The target is a replication protein from Polaribacter, possibly a single domain of it.

Target sequence: MSYTNVPNYIFDAYLKILKPSEMCILLVIIRQTYGWYNKRTKSYKKQDWISQRFFEEKTNLSIRTISSGIEGLIEKGIITLTNEQGHLLVSAQQRRMTSKIFYALRRREINGKVNQQYTSKKNTRFLTDNQRYQEIMRQQNLHNNNENH

Starting binder sequence: EDEDEYEFNPERMMEIMQQFMQVMMAHMKALEANGEDDGNSEEVDMSKKIMKNLMKLFKDFLEEMEEEAEQQ

Computed backbone of the complex, before any changes:
Amino acid sequence: MSYTNVPNYIFDAYLKILKPSEMCILLVIIRQTYGWYNKRTKSYKKQDWISQRFFEEKTNLSIRTISSGIEGLIEKGIITLTNEQGHLLVSAQQRRMTSKIFYALRRREINGKVNQQYTSKKNTRFLTDNQRYQEIMRQQNLHNNNENH
Amino acid sequence: EDEDEYEFNPERMMEIMQQFMQVMMAHMKALEANGEDDGNSEEVDMSKKIMKNLMKLFKDFLEEMEEEAEQQ
């Protein structure tokens, strides 16, 4: 059984609900994290600092489109952004105020393993990856049904 | 400690990229089918332009992965 921190069904399902801009951003983040492997620890790079210019150079998207894609991925719960101290960046204001932003794919909730800010959300019983996927698919289905009025 | 000795893993990235390809093709088909009847042609046009950028990004990464896989 191959070792991976990201279940394949998440990528199959989450990718289907992404806008093109969100797919561009996600691909860059995956390249900078899951594209790198440490054979000694048998783990993928968990996060990477990625500059705005790096996103622009790789995607050829405008700053606005990149920001929108990042916000969409955060909103869907697919990625997390942190500063150098490991504190979550949850708002656009926090991101603009941060010089080095570290991007990661959202990890499954494992008690005590993530920065305390991650657990500081009130009533922080996080959904499993399967529950989050079902919620996203439910929201997408509601959107698609509305277009047939 | 600065020993995070990560090396590029083209085999795992290739698996992820294959999943991206399937989704990209589905998006392109959906954009072609909906572009004639969609009520917002500007948003569809923007999506098509961004999809072209995604395809180029995808091709660039595939090329990088193939070159690095040959070296490993």

Every structure and binding outcome here is a prediction, with no affinity measurement behind it.

## Design 1: positions 4 and 61

Against the starting binder, the first template, p.Asp4Arg+p.Phe61Trp is predicted to impair binding. In the binder's second helix, Trp61 keeps phenylalanine's contacts with target Leu27, Val28, Arg31 and Lys58, adding a hydrogen bond to the Lys58 backbone. The loop swap removes only a glancing contact with target Asn38. Elsewhere, binder Phe20 and Val23 leave target Met23, which may outweigh the new polar bonds.

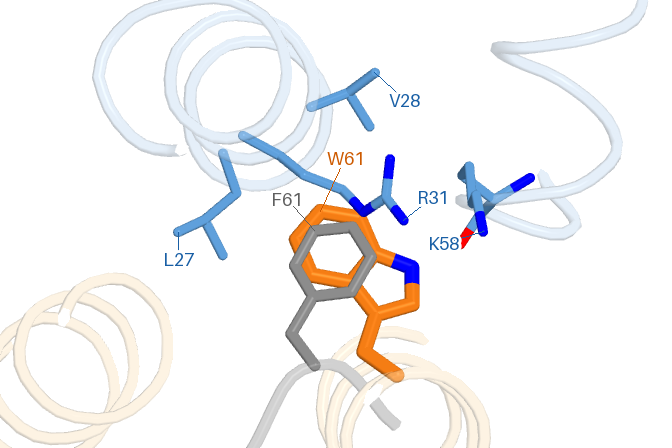
The p.Phe61Trp swap beside target Leu27, Val28, Arg31 and Lys58, with the old side chain gray, the new one orange and target residues blue. Here and below, any dashes link polar atoms that lie close in one sampled model; some don't hold up in repeat predictions, and the text doesn't count them.

## Design 2: positions 5, 7, 54 and 64

Computed binding goes down sharply with p.Glu5His+p.Glu7Trp+p.Leu54Val+p.Glu64Ala, and no reliable complex emerges. In the template, binder Glu7 forms a salt bridge with target Lys39, binder Glu64 bridges to target Arg31 and Lys58, and binder Leu54 lies against target Met23 and Cys24. Removing three acids opposite a basic surface while shortening a hydrophobic side chain may be too much at once.

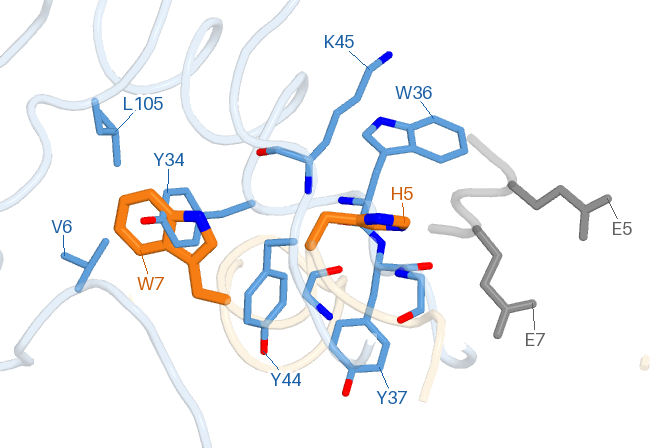
The p.Glu7Trp and p.Glu5His swaps, laid onto the template's pose near target Trp36, Tyr37 and Asn38.

## Design 3: positions 1 and 6

The pair p.Glu1His+p.Tyr6Glu is computed to be favorable and becomes the template. Binder position 1 makes no lasting contact either way. On the binder's strand, Tyr6 lies against target Trp36, Tyr37, Asn38, Tyr44 and Lys45, and glutamate gives all of this up. The pose moves, bringing binder Phe58 onto target Leu27. The contacts alone do not explain the gain.

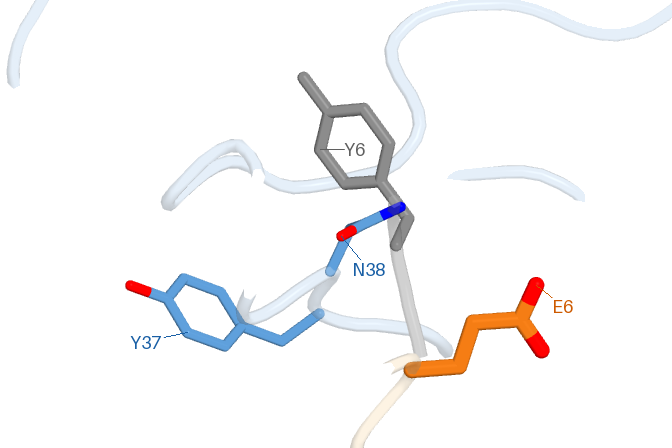
The p.Tyr6Glu swap near target Tyr37 and Asn38, with the old binder laid onto the new pose.

## Design 4: positions 20 and 53

Predicted affinity falls steeply with p.Phe20Ala+p.Asn53Gln, leaving the binder without a dependable placement. Phe20, in its first helix, normally fills a hydrophobic patch of target Leu15, Met23, Leu26, Leu27 and Ile30, which alanine would leave largely empty. Lengthening binder Asn53 could also disturb its hydrogen bond to the backbone of target Asn60.

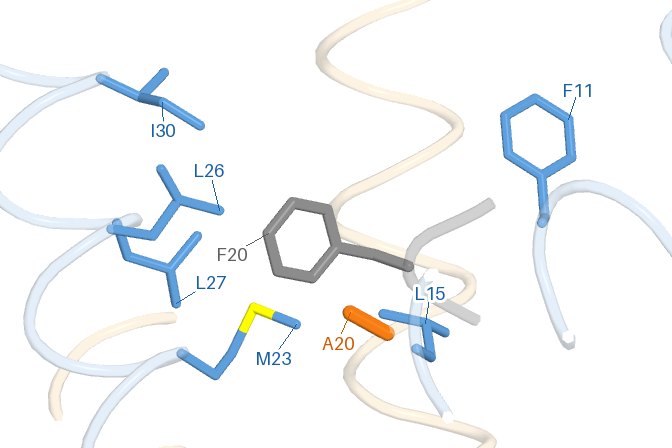
The p.Phe20Ala swap among target Phe11, Leu15, Met23, Leu26, Leu27 and Ile30.

## Design 5: positions 20 and 50

The swaps p.Phe20Leu+p.Ile50Met are predicted to impair binding severely, and the pose is again uncertain. Leucine is hydrophobic but lacks phenylalanine's broad ring, while methionine replaces a branched side chain that rests against target Pro20, Ser21 and Leu61. Together with design 4, this suggests that binder position 20 needs the ring, though neither design changes it alone.

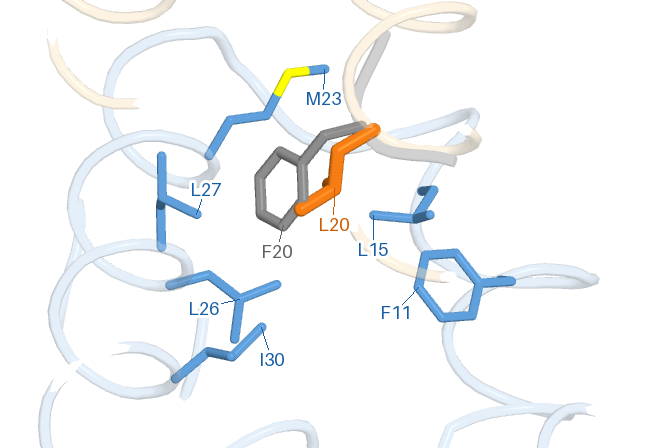
The p.Phe20Leu swap, with target Leu15, Met23, Leu26, Leu27 and Ile30 around it.

## Design 6: positions 6 and 60

With p.Glu6Tyr+p.Asp60Glu, computed binding goes down. Binder Tyr6 regains its contacts with target Trp36, Tyr37, Asn38, Tyr44 and Lys45, while binder position 60 stays off the interface. The pose shifts, pulling binder Leu57 from target Cys24 and Val28, and binder Phe58 from target Leu27. A closer fit at the strand may cost the second helix some of its seating.

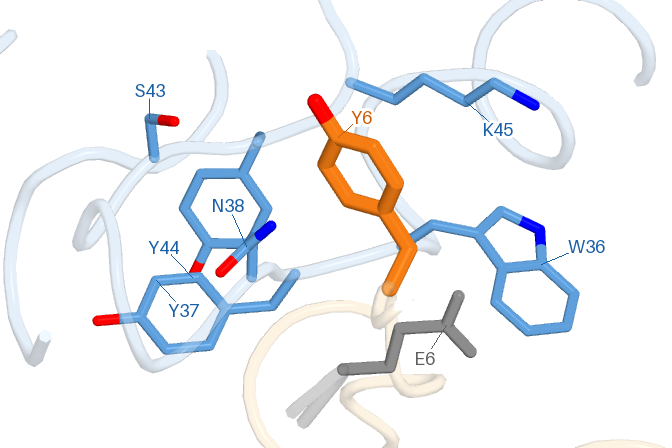
The p.Glu6Tyr swap beside target Trp36, Tyr37, Asn38, Tyr44 and Lys45.

## Design 7: positions 19 and 27

Predicted affinity rises with p.Gln19Met+p.His27Arg, which is carried forward. Both swaps lie in the binder's first helix, and the pose adjusts. Met19 trades glutamine's hydrogen bond to the backbone of target Asp12 for packing against that residue. Binder His27 bonds to the backbone of target Leu18, whereas arginine reaches that of Lys16 too. Its length and multiple donors plausibly suit the exposed carbonyls where a target helix ends.

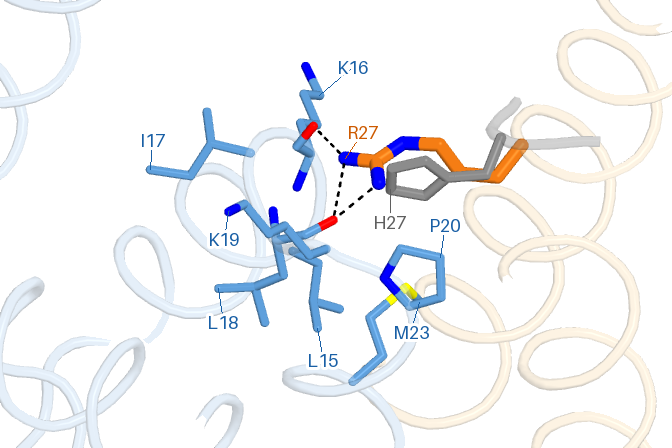
The p.His27Arg swap near target Leu15, Lys16, Leu18 and Met23.

## Design 8: positions 3 and 54

The combination p.Glu3Gln+p.Leu54Gln is computed to be highly unfavorable, with no trustworthy pose. Binder Glu3 has no persistent partner, but binder Leu54 sits against target Met23, Cys24 and Leu27. Burying a polar amide there is the likelier cause. Valine at this position also accompanies a lost pose, so both size and hydrophobicity may matter.

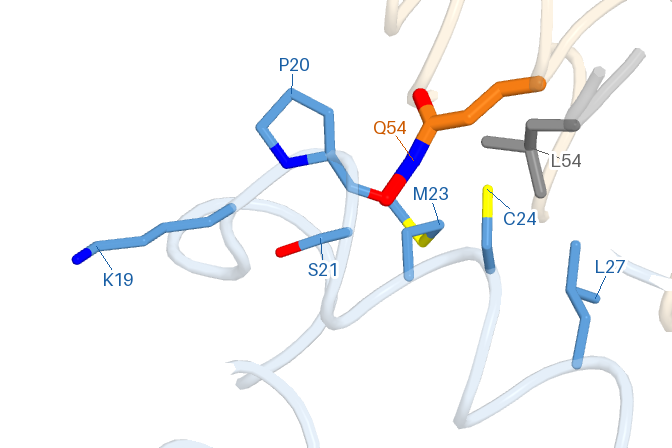
The p.Leu54Gln swap facing target Met23, Cys24 and Leu27.

## Design 9: positions 2, 12, 58 and 61

The set p.Asp2His+p.Arg12Phe+p.Phe58Met+p.Phe61Tyr is predicted to improve binding and becomes the template. Binder Arg12 forms a hydrogen bond with target Asn8 and a salt bridge with target Asp12. In the shifted pose, phenylalanine instead nestles among target Val6, Pro7, Ile30, Tyr34 and Tyr118, a natural setting for a nonpolar ring.

Binder His2 gains a contact with target Trp36, and binder Met58 retains target Leu27. Binder Tyr61 keeps target Leu27 and Arg31 while exchanging Gly35 for Lys58, and binder Glu6 now forms a salt bridge with target Lys45. Binder Phe12 makes the most striking change, but the four swaps share the credit.

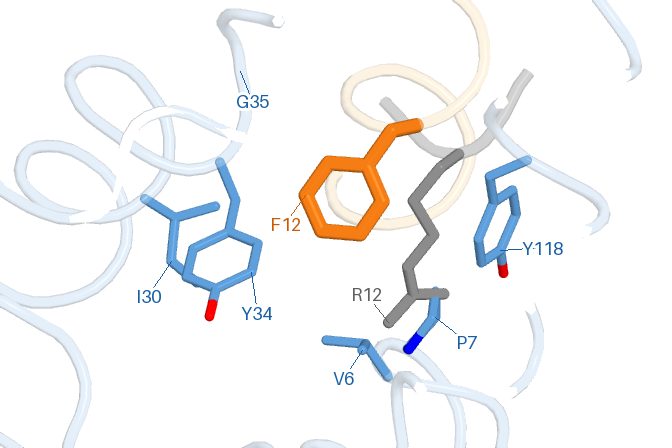
The p.Arg12Phe swap among target Val6, Pro7, Ile30, Tyr34 and Tyr118, with the old binder laid onto the new pose.

## Design 10: positions 8 and 10

Predicted affinity holds roughly level with p.Phe8Glu+p.Pro10Tyr, and the template stays. On the binder's strand, Glu8 keeps phenylalanine's contacts with target Arg31 and Trp36, loses Gly35 and adds a salt bridge to Arg31. Binder Tyr10 drops proline's faint contact with target Asp129. The new charge pair may simply offset the one lost between binder Glu6 and target Lys45.

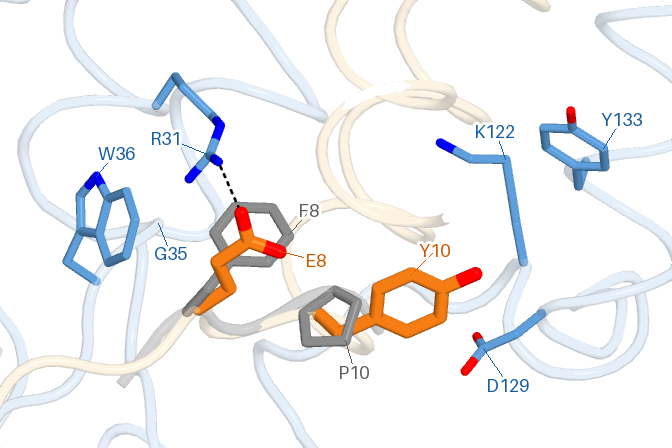
The p.Phe8Glu and p.Pro10Tyr swaps near target Arg31, Gly35, Trp36 and Asp129.

## Design 11: positions 6 and 8

The swaps p.Glu6Arg+p.Phe8Ile are computed to be about neutral and are not kept. Binder Arg6 loses glutamate's hold on target Asn38 and Lys45, and binder Ile8 loses phenylalanine's on target Arg31, Gly35 and Trp36. Binder Met65 newly meets target Arg31. These two strand side chains appear to contribute less than their contacts suggest.

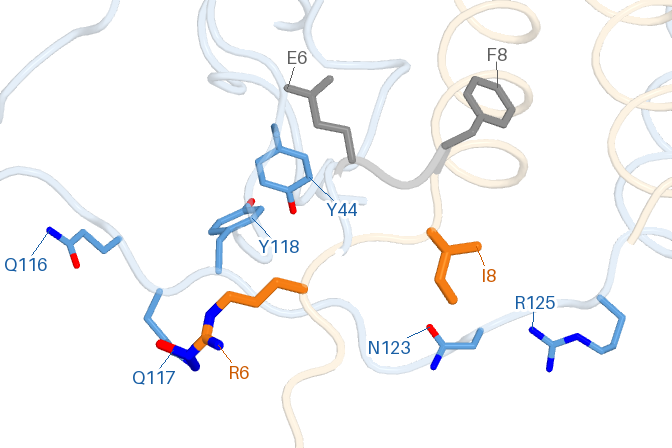
The p.Glu6Arg and p.Phe8Ile swaps near target Tyr44, Tyr118 and Arg125, with the old binder laid onto the new pose.

## Design 12: positions 57 and 68

For p.Leu57Phe+p.Glu68Arg, computed binding goes down by a wide margin. Binder Phe57 touches the same target residues as leucine: Leu27, Val28 and Lys58. However, binder Met51 leaves target Met23 and binder Tyr61 leaves target Leu27, so the larger ring may prop the helix away. Binder Glu68 only grazes target Arg31, but an arginine in its place could be repelled.

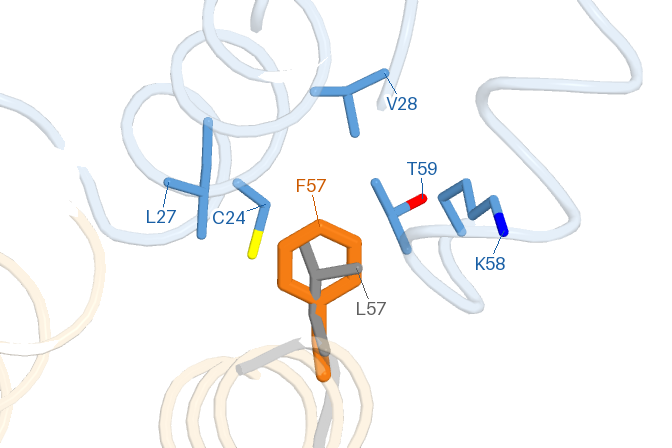
The p.Leu57Phe swap beside target Cys24, Leu27, Val28 and Lys58.

## Design 13: positions 6, 27, 32 and 68

Predicted affinity falls with p.Glu6Ala+p.Arg27Phe+p.Glu32Pro+p.Glu68Asp, and the pose moves. Binder Phe27 rests on target Pro20 but cannot replace arginine's hydrogen bonds to the backbone of target Lys16 and Leu18. Binder Ala6 loses the salt bridge to target Lys45, and binder Asp68 no longer brushes target Arg31. Binder Pro32 stays clear of the target but could distort the first helix.

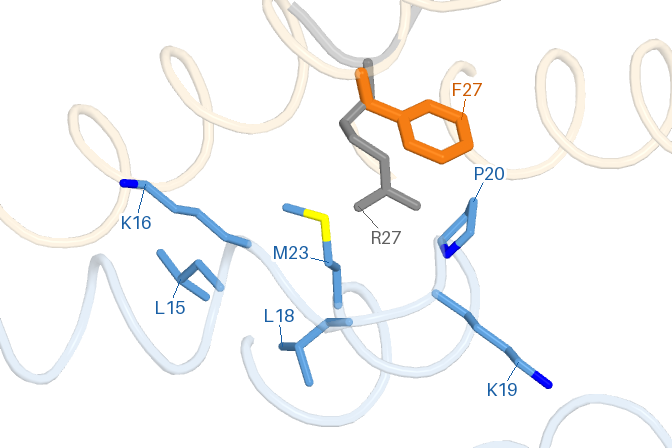
The p.Arg27Phe swap near target Lys16, Leu18 and Pro20.

## Design 14: positions 12 and 51

The pair p.Phe12Tyr+p.Met51Ser is computed to be unfavorable. Binder Tyr12 leaves the pocket around target Val6, Pro7, Ile30, Tyr34 and Tyr118 and touches target Tyr3 instead, perhaps because the hydroxyl is hard to bury. Binder Ser51 only skims target Pro20, whereas methionine covers both it and Met23. Either loss could be responsible.

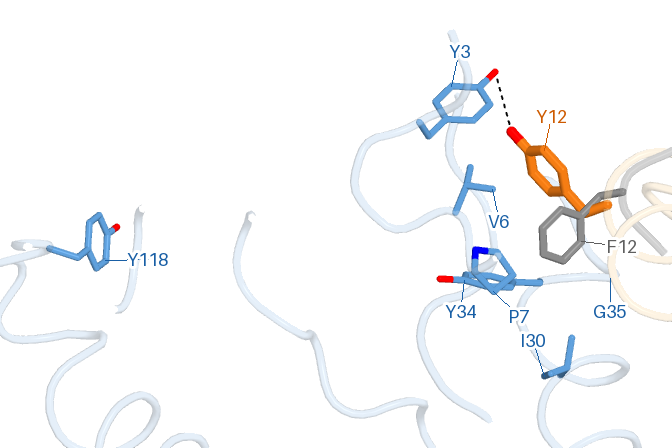
The p.Phe12Tyr swap with target Tyr3, Val6, Pro7, Ile30, Tyr34 and Tyr118.

## Design 15: positions 2, 8, 23 and 62

Together, p.His2Phe+p.Phe8Trp+p.Val23Trp+p.Leu62Phe are predicted to impair binding greatly. Binder Trp23 keeps valine's contacts with target Leu15 and Met23, trades Phe11 for Lys16, and hydrogen-bonds to the Leu15 backbone. Binder positions 2 and 8 both lose target Trp36, and binder position 62 loses target Tyr133. The added bulk may crowd an already close fit.

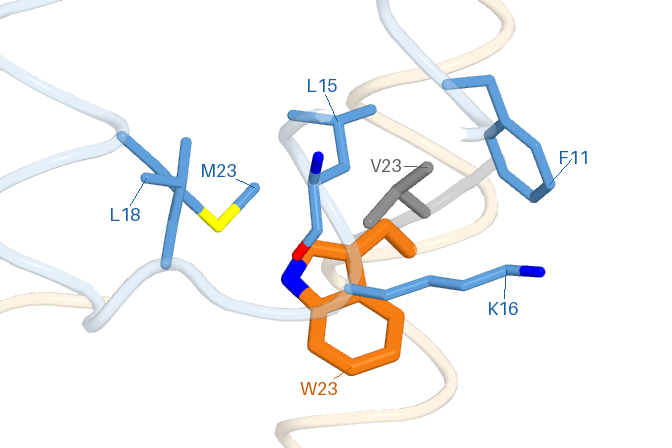
The p.Val23Trp swap among target Phe11, Leu15, Lys16 and Met23.

## Design 16: positions 2 and 6

With p.His2Asn+p.Glu6Tyr, computed binding is essentially unchanged, so the template stands. Binder Asn2 loses histidine's contact with target Trp36. Binder Tyr6 gives up the salt bridge but lies against target Trp36, Tyr37, Asn38 and Lys45. Set beside design 6, this suggests that the value of tyrosine here depends on the accompanying residues.

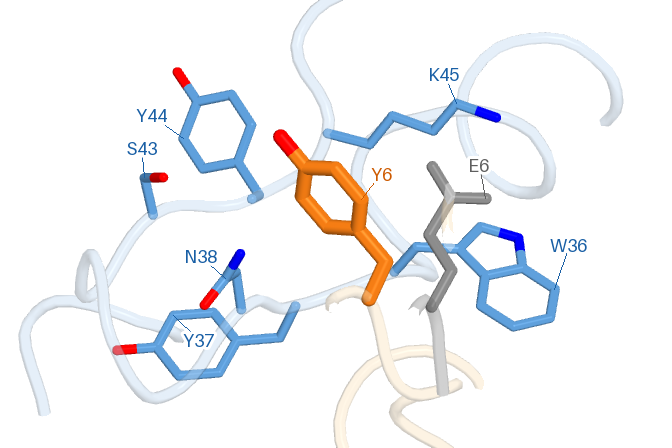
The p.Glu6Tyr swap alongside target Trp36, Tyr37, Asn38 and Lys45.

## The resulting binder

The best overall is design 9, which includes the swaps from designs 3 and 7. Its predicted affinity is far above the starting binder's, and its interface is modelled with confidence.

Its sequence: HHEDEEEFNPEFMMEIMQMFMQVMMARMKALEANGEDDGNSEEVDMSKKIMKNLMKLMKDYLEEMEEEAEQQ

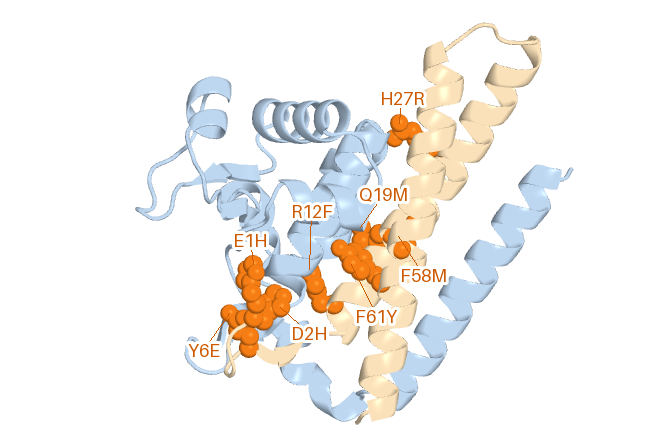
The whole final complex, with the target pale blue, the binder pale orange and side chains that differ from the start as orange spheres.

## What the target asks for

The predictions favor a closely fitted hydrophobic face over target Met23, Cys24, Leu27 and Ile30, although no swap is tested alone. Binder Phe20 and Leu54 look most important, since every design replacing either loses its pose. Binder Val23, Met51 and Leu57 complete that face, and an unsubstituted ring at binder position 12 suits the pocket by target Pro7 and Tyr34.

At the edges, the predictions favor a long hydrogen-bond donor at binder position 27 for the backbone of target Lys16 and Leu18. They also support keeping binder Glu7 near target Lys39, and binder Glu64 near target Arg31 and Lys58. The binder's strand pairs through its backbone with target Tyr37, while its side chains at positions 6 and 8 tolerate varied chemistry.

The changes to avoid, on this computed evidence, are smaller or polar residues at binder positions 20, 51 and 54, and bulkier rings at 23 and 57. Extra contacts at one site are a poor guide when the helices lose their seating elsewhere.